# Nanobody mutations against a translationally-controlled tumor protein homolog

The target was a translationally-controlled tumor protein homolog from Dikarya.

Target sequence: MKLYKDILTGDDVFTDANPIQLVDDIAYEVDCAMITIGSVNVDTGANASAEEAEEGVDDQAVQVNNVVDSCKLQPTNFDKKSYLTYLKGYMKAVKKELESTNPGRVEGFEKGAAAFAKKIVNNFKNYEFYTTESMNPDGIVLLLNYREDGVTPFFTVWKDGLKEEKL

Starting nanobody, numbered sequentially like the target: QVQLQESGGGLVQAGGSLRLSCVASGRTYDIIRSVWFRQAPGKERKFVAAIRRGGTTYAESVKGRFTISRDNAKNTVHLQMNSLKPEDTAVYYCHSTTRFSSVSYWGKGTQVTVSS

Predicted complex (target, then binder):
């Protein structure tokens, strides 16, 4: 299992336990699942009690995003101007890391990032924004949207802002 | 923590209109996304329309006929359904997502029947 971490903060972002698709050689799209929470009790000796407890709770199931829950992602707010200001600083920080670790990638990153930023701006109203657990203002920001089915959440995450750790 | 109640369903002739309402109660100030889904008998639940900060989104089958809107003062989301067709017959469900912990809630549904 691979854990993807923010290269700037070391915080967890997502794992490959979720479906991952690379887009435009610049960003991952990570499909999330809504998981049920609010189980009344966890039985110490039997596995069946959680299903029975859920049946007895209420008619309106409570669900959470599995990536948000597992990586303790934190919601945040942006308007278009504040996001572009953040992104300018973020892209400089990632480029600086690439110049040290993978200088051959720098040109592809710069071109891809410019094109992807335009895509984000053109769809800005469709995104909700998350930080990693530490909420570092200079760290990676994840963009949440929904697939055409209206129920499947997915995160868009900058590829070059991530480092992989084998678990 | 959040409870959703739909209303406004009923029987209507093809070409007619209905206005659905979804009233939210509880910790409603955290709601960031509200969605209408529908489920026809024997079929899977399908997306109809969503409203969130900065915009609305519609399924292709309802675009131009349905309008989603929000009344923040009443914590209510509406679905105005115009030019109704028999294929719009379904149970319509309200769904809301809160900002903190990305938690979501479902309503119990309201029946819409469009007669030919």
């Amino acid at each position: 299992m691979k854990l993807y971490k923010d290269i700037l903060t070391g915080d967890d972002v997502f794992t490959d336990a979720n479906p991952i698709q690379l887009v435009d050689d610049i960003a991952y799209e990570v499909d999330c699942a809504m998981i049920t929470i609010g189980s009344v009790n966890v039985d110490t000796g039997a596995n069946a009690s959680a299903e029975e407890a859920e049946e007895g709770v209420d008619d309106q199931a409570v669900q959470v995003n599995n990536v948000v829950d597992s990586c303790k992602l934190q919601p945040t707010n942006f308007d278009k101007k504040s996001y572009l200001t953040y992104l300018k600083g973020y892209m400089k920080a990632v480029k600086k890391e690439l110049e040290s670790t993978n200088p051959g990638r720098v040109e592809g990153f710069e071109k891809g990032a410019a094109a992807f930023a335009k895509k984000i701006v053109n769809n800005f109203k469709n995104y909700e924004f998350y930080t990693t657990e530490s909420m570092n203002p200079d760290g990676i920001v994840l963009l949440l949207n929904y697939r055409e089915d209206g129920v499947t959440p997915f995160f868009t995450v900058w590829k070059d802002g991530l480092k992989e750790e084998k678990l | 923590q959040v409870q959703l109640q739909e209303s406004g369903g009923g029987l209507v002739q093809a070409g007619g209109s209905l206005r659905l309402s979804c009233v939210a109660s509880g910790r409603t100030y955290d709601i960031i996304r509200s969605v209408w889904f529908r489920q026809a008998p024997g079929k899977e639940r399908k997306f109809v329309a969503a409203i969130r900060r900065g915009g609305t989104t519609y399924a292709e089958s309802v675009k131009g006929r349905f309008t989603i809107s929000r009344d923040n003062a009443k914590n209510t989301v509406h679905l105005q359904m115009n030019s109704l067709k028999p294929e719009d017959t379904a149970v319509y469900y309200c769904h809301s997502t809160t900002r903190f912990s990305s938690v979501s809630y479902w309503g119990k549904g309201t029946q819409v029947t469009v007669s030919s």

All structures and binding effects described here were computed rather than measured.

## 1. V103D

This mutation replaced a CDR3 valine with aspartate. The starting nanobody had no reliable pose, so the valine's contacts were unknown. Under V103D, predicted affinity for the target went down. The mutant could not be placed confidently either, leaving no structural explanation.

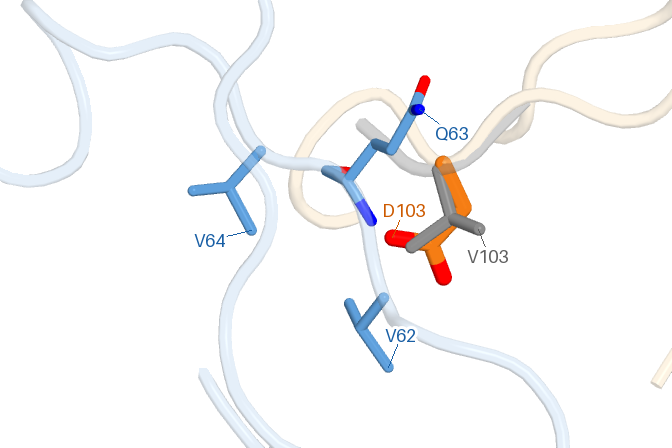
V103D near target V62, Q63 and V64, with the old binder overlaid on the new pose (old side chain gray, new orange, target residues blue). Each close-up shows one of several predicted models, with close polar atoms joined by dashes; some don't hold up in repeat predictions, and the text doesn't count them.

## 2. R52T, G55Q and R99Y

Two mutations fell in CDR2 and one in CDR3, all at positions without established contacts. The computation gave weaker binding than for the parent sequence. Two positive charges had been removed, but with the pose still uncertain, no single mutation could be blamed.

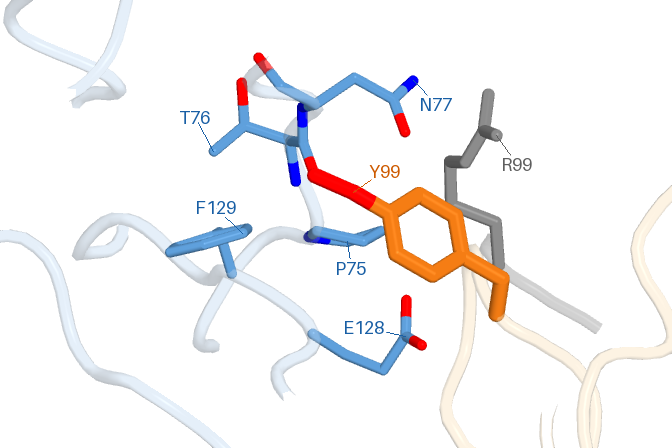
R99Y near target P75, T76, N77, E128 and F129.

## 3. G55E

Glutamate replaced a CDR2 glycine whose partners were unknown. In short, G55E was expected to bind worse. It added charge and restricted the backbone, but no dependable pose showed whether either mattered.

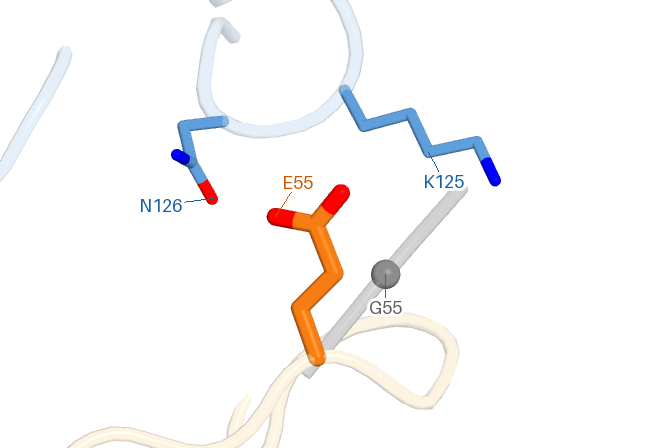
G55E near target K125 and N126.

## 4. R52Y

The CDR2 arginine, still without assigned contacts, became tyrosine. Next to the parent sequence, this mutant was predicted to bind worse. Its placement remained unresolved, although both mutants lacking R52 had now fallen behind.

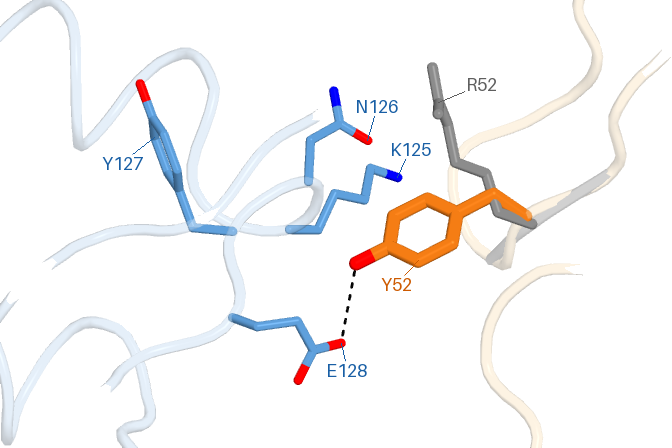
R52Y near target K125, N126, Y127 and E128, with the old binder overlaid on the new pose.

## 5. S104A

This mutation removed the hydroxyl from a CDR3 serine with no known partner. Modelled binding strength was higher than for the parent sequence, and S104A was carried forward. A confident pose emerged, with a backbone-to-backbone hydrogen bond between A104 and target Q63. A small nonpolar side chain probably helped CDR3 lie against this target strand.

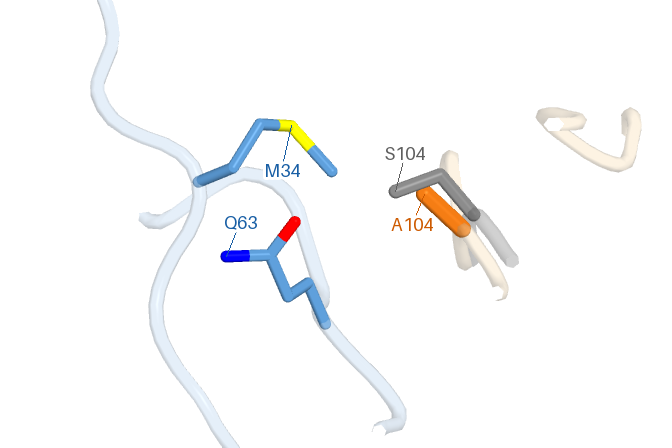
S104A near target M34 and Q63.

## 6. A104L

Leucine replaced the CDR3 alanine whose backbone bonded to target Q63. The mutant was classified as strongly affinity-reducing in the prediction. The pose became unreliable, suggesting that a larger side chain did not fit where the two backbones met.

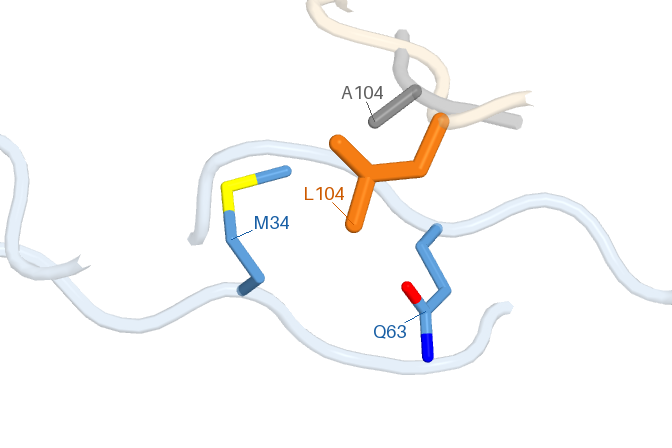
A104L near target M34 and Q63.

## 7. I32L

In CDR1, I32 rested against target E128 and was exchanged for its isomer, leucine. Under I32L, computed affinity went down. No confident pose remained. Since size and hydrophobicity were conserved, the position of the side-chain branch may have mattered.

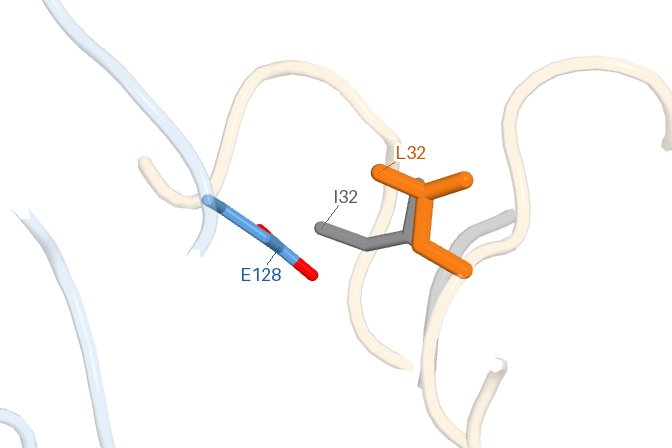
I32L near target E128.

## 8. R33W, R53Y and G54P

R33 in CDR1 lay against target Y146 and hydrogen-bonded to the backbone of target G150. In CDR2, R53 grazed target K125 and Y127, and G54 grazed target K125 and N126. Much weaker binding was computed for the triple mutant. It could not be placed reliably, and the effects of aromatic bulk, lost charge and a rigid proline were inseparable.

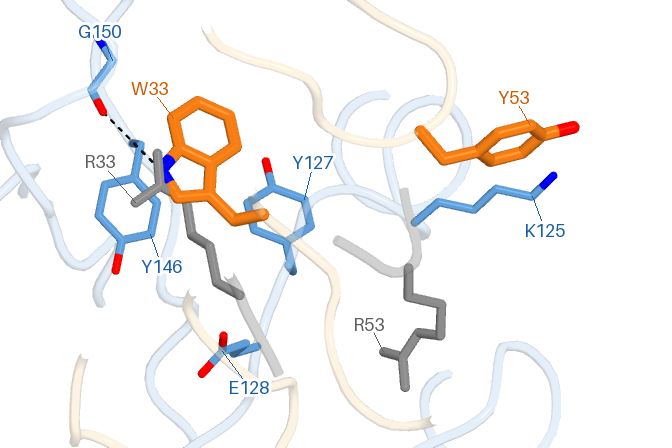
R33W and R53Y near target K125, Y127, E128, Y146 and G150.

## 9. R33I

Here R33 alone was mutated, from an arginine contacting target Y146 and G150 to isoleucine. The short verdict of the prediction was worse binding. The pose was again uncertain. A side chain branched close to the backbone may have fitted poorly beside target Y146.

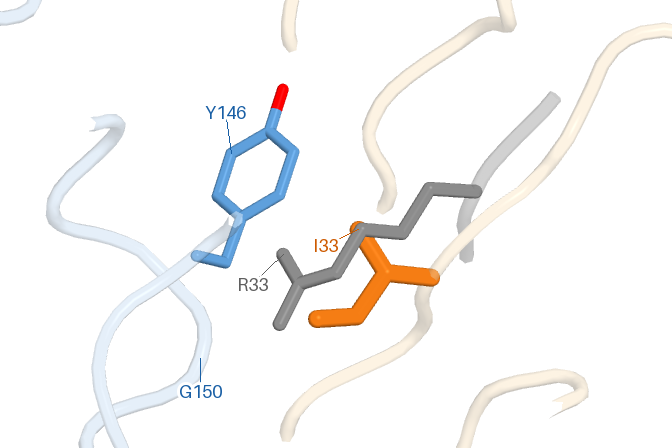
R33I near target Y146 and G150.

## 10. G55K, S102M and V103R

G55 in CDR2 had no stable contact, while in CDR3, S102 lay against target V68 and V103 against target V64. Next to the parent sequence, the mutant was predicted to bind better, and all three mutations were kept.

K55 hydrogen-bonded to target N126, and R103 rested on target I37 and V62. M102 formed a backbone-to-backbone hydrogen bond with target N65 and packed against target N65, V68, Y130 and L144. Framework F47 lost its contact with target D149. Methionine plausibly filled a largely hydrophobic patch that serine could not span, although its contribution was not isolated.

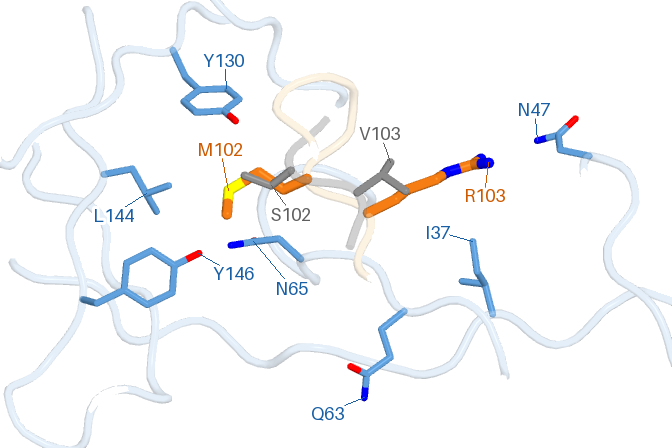
S102M and V103R near target I37, N47, Q63, N65, Y130, L144 and Y146.

## 11. S101G

S101 in CDR3 only brushed target V64, N65 and V68. With glycine there, predicted binding strength exceeded that of the parent sequence, and the mutation was retained. The same light contacts persisted, so they did not explain the gain. Glycine may have relieved crowding or eased a bend in the loop.

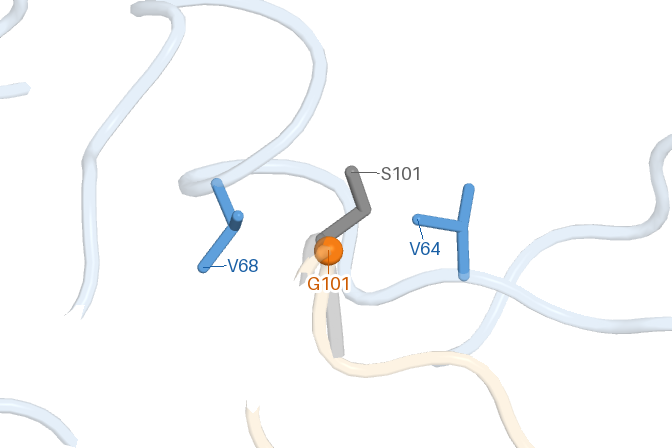
S101G near target V64 and V68.

## 12. R99H, R103V and Y105W

All three mutations lay in CDR3. R99 rested on target P75 and hydrogen-bonded to the target's T76 backbone and N77, while its own backbone bonded to target Y130. R103 lightly touched target I37, V62, Q63 and V64, and Y105 lay against target V62.

The prediction classed this mutant as strongly affinity-reducing. No trustworthy pose survived. Histidine was probably too short to reproduce the arginine's hydrogen bonds, but the other mutations could also have contributed.

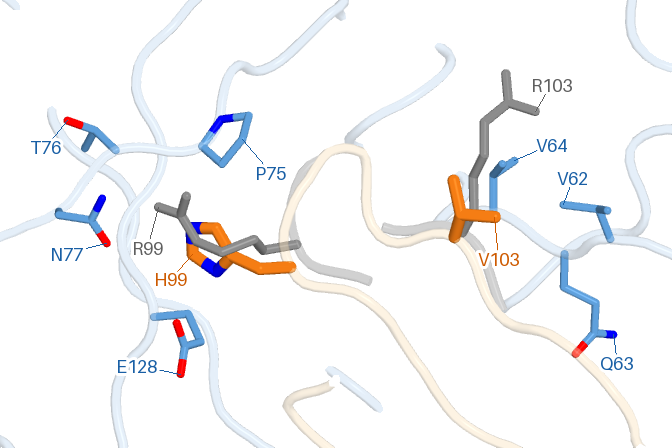
R99H and R103V near target V62, Q63, V64, P75, T76, N77 and E128.

## 13. A104H

Histidine replaced A104, the CDR3 backbone partner of target Q63. Under A104H, predicted affinity fell sharply. The confident pose disappeared, as it had with leucine, implying that bulk was unwelcome whether polar or nonpolar.

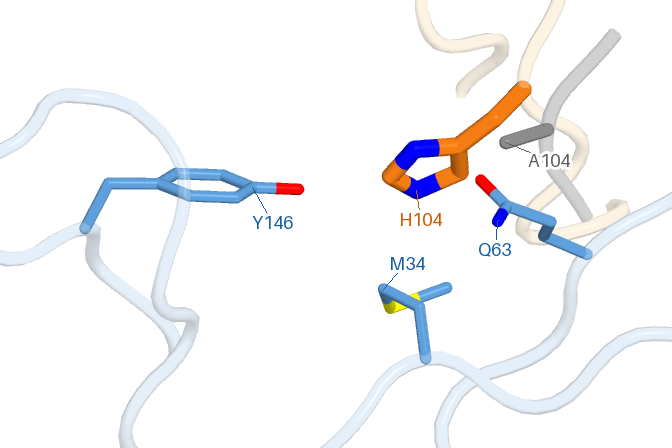
A104H near target M34, Q63 and Y146.

## 14. R53L, G101S and A104I

R53 in CDR2 now formed a salt bridge with target E128. In CDR3, G101 skimmed target V64, N65 and V68, and A104 paired with target Q63. The computation gave far weaker binding. The mutant had no dependable pose, and each mutation was suspect: one removed the bridging charge, one reversed an earlier gain, and one enlarged position 104.

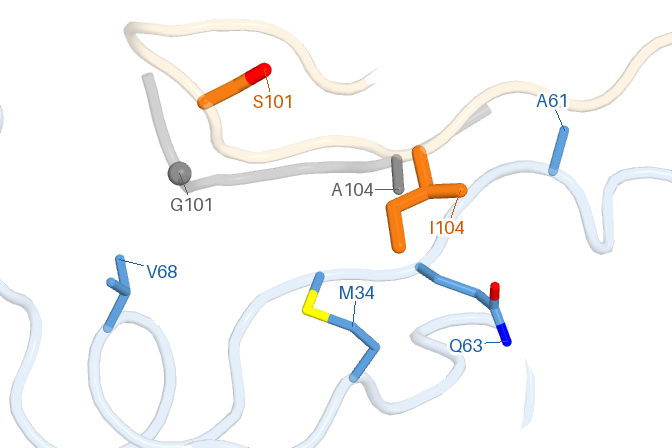
A104I and G101S near target M34, A61, Q63 and V68.

## 15. G101I

Isoleucine replaced the CDR3 glycine that lightly touched target V64, N65 and V68. In brief, much worse binding was expected. I101 kept these faint contacts and added one with target V42, while binder R52 no longer packed against target N126. The ordering of glycine, serine and isoleucine suggested that this position needed minimal size or backbone freedom.

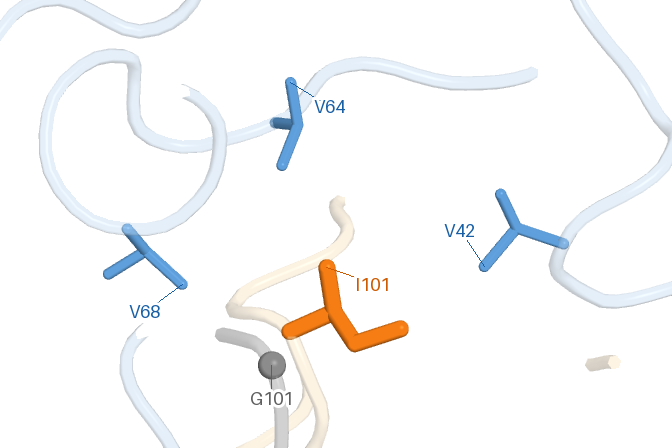
G101I near target V42, V64 and V68.

## 16. R53K

Lysine replaced the CDR2 arginine that formed a salt bridge with target E128. Next to the parent sequence, R53K was modelled as binding better and was adopted. K53 kept the bridge and added a hydrogen bond to the backbone of target Y127. Its compact charged tip may have fitted this spot more easily.

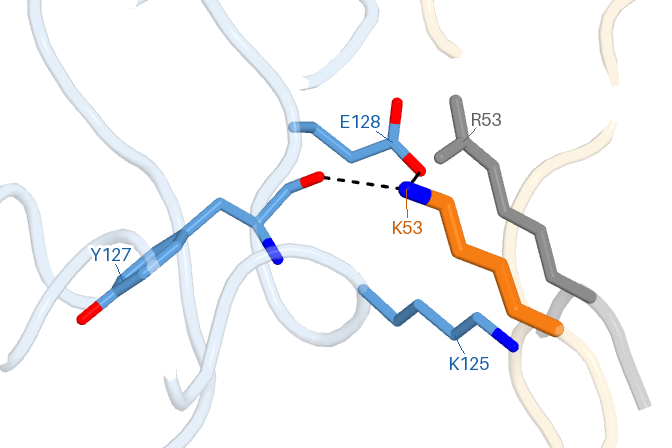
R53K near target K125, Y127 and E128.

## 17. R33L, T57V and F100I

R33 in CDR1 contacted target Y146 and the G150 backbone, T57 in CDR2 grazed target E148 and G150, and F100 in CDR3 rested on target P75. Predicted binding strength was higher than for the parent sequence, and all three mutations were kept.

L33 still lay against target Y146 but lacked the hydrogen bond. V57 packed against target D149 and G150, and I100 stayed on target P75. Binder V35 gained contact with target V151, while framework F37 and F47 lost contacts with target V151 and G150, respectively. K53 lost its bond to target Y127 but settled against target K125 and N126. Improved nonpolar packing was a possible cause, though no mutation could be credited alone.

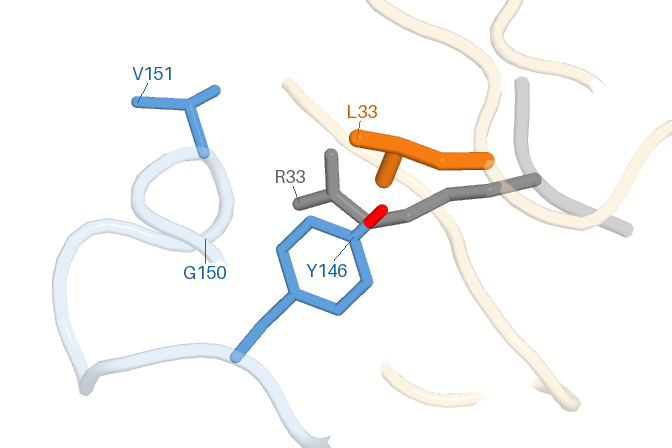
R33L near target Y146, G150 and V151.

## What the predictions favored

The best design carried R33L, R53K, G55K, T57V, F100I, S101G, S102M, V103R and S104A. It had a confident interface and was predicted to bind far better than the starting nanobody.

Final sequence: QVQLQESGGGLVQAGGSLRLSCVASGRTYDIILSVWFRQAPGKERKFVAAIRKGKTVYAESVKGRFTISRDNAKNTVHLQMNSLKPEDTAVYYCHSTTRIGMRAYWGKGTQVTVSS

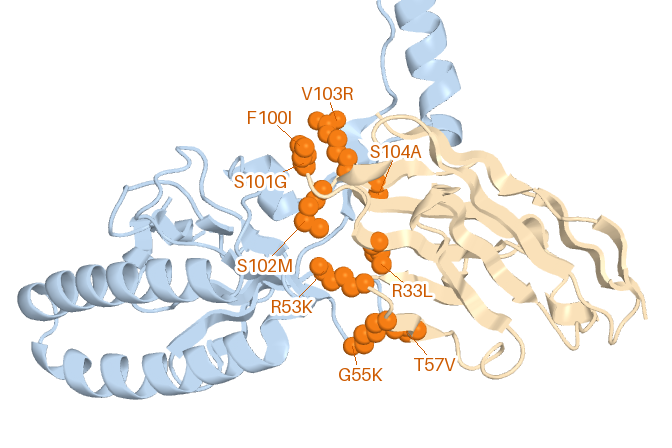
The final complex, with the target pale blue, the binder pale orange and side chains differing from the start as orange spheres.

The predictions favored a CDR3 that paired with the target's backbone, at Q63 through A104 and at N65 through M102. Alanine suited position 104 and glycine position 101, with a long hydrophobic side chain at 102 reaching target V68, Y130 and L144. Binder R103 and Y105 covered target V62, and H95 and framework W106 hydrogen-bonded to target Q63.

Around target E128, the favored design offered positive charge from K53 and R99, with packing from I32. R99 also bonded to target T76 and N77, and R52 to target N126 and N145. Aliphatic residues at 33, 35, 57 and 100 met target Y146, V151, D149–G150 and P75, respectively. Several of these preferences rested on combined mutations or modelled contacts alone.

The predictions argued most clearly against bulk at 101 and 104. They also disfavored leucine at 32, isoleucine at 33 and every mutant that removed the positive charge at 52, 53 or 99, although most of those carried other mutations too.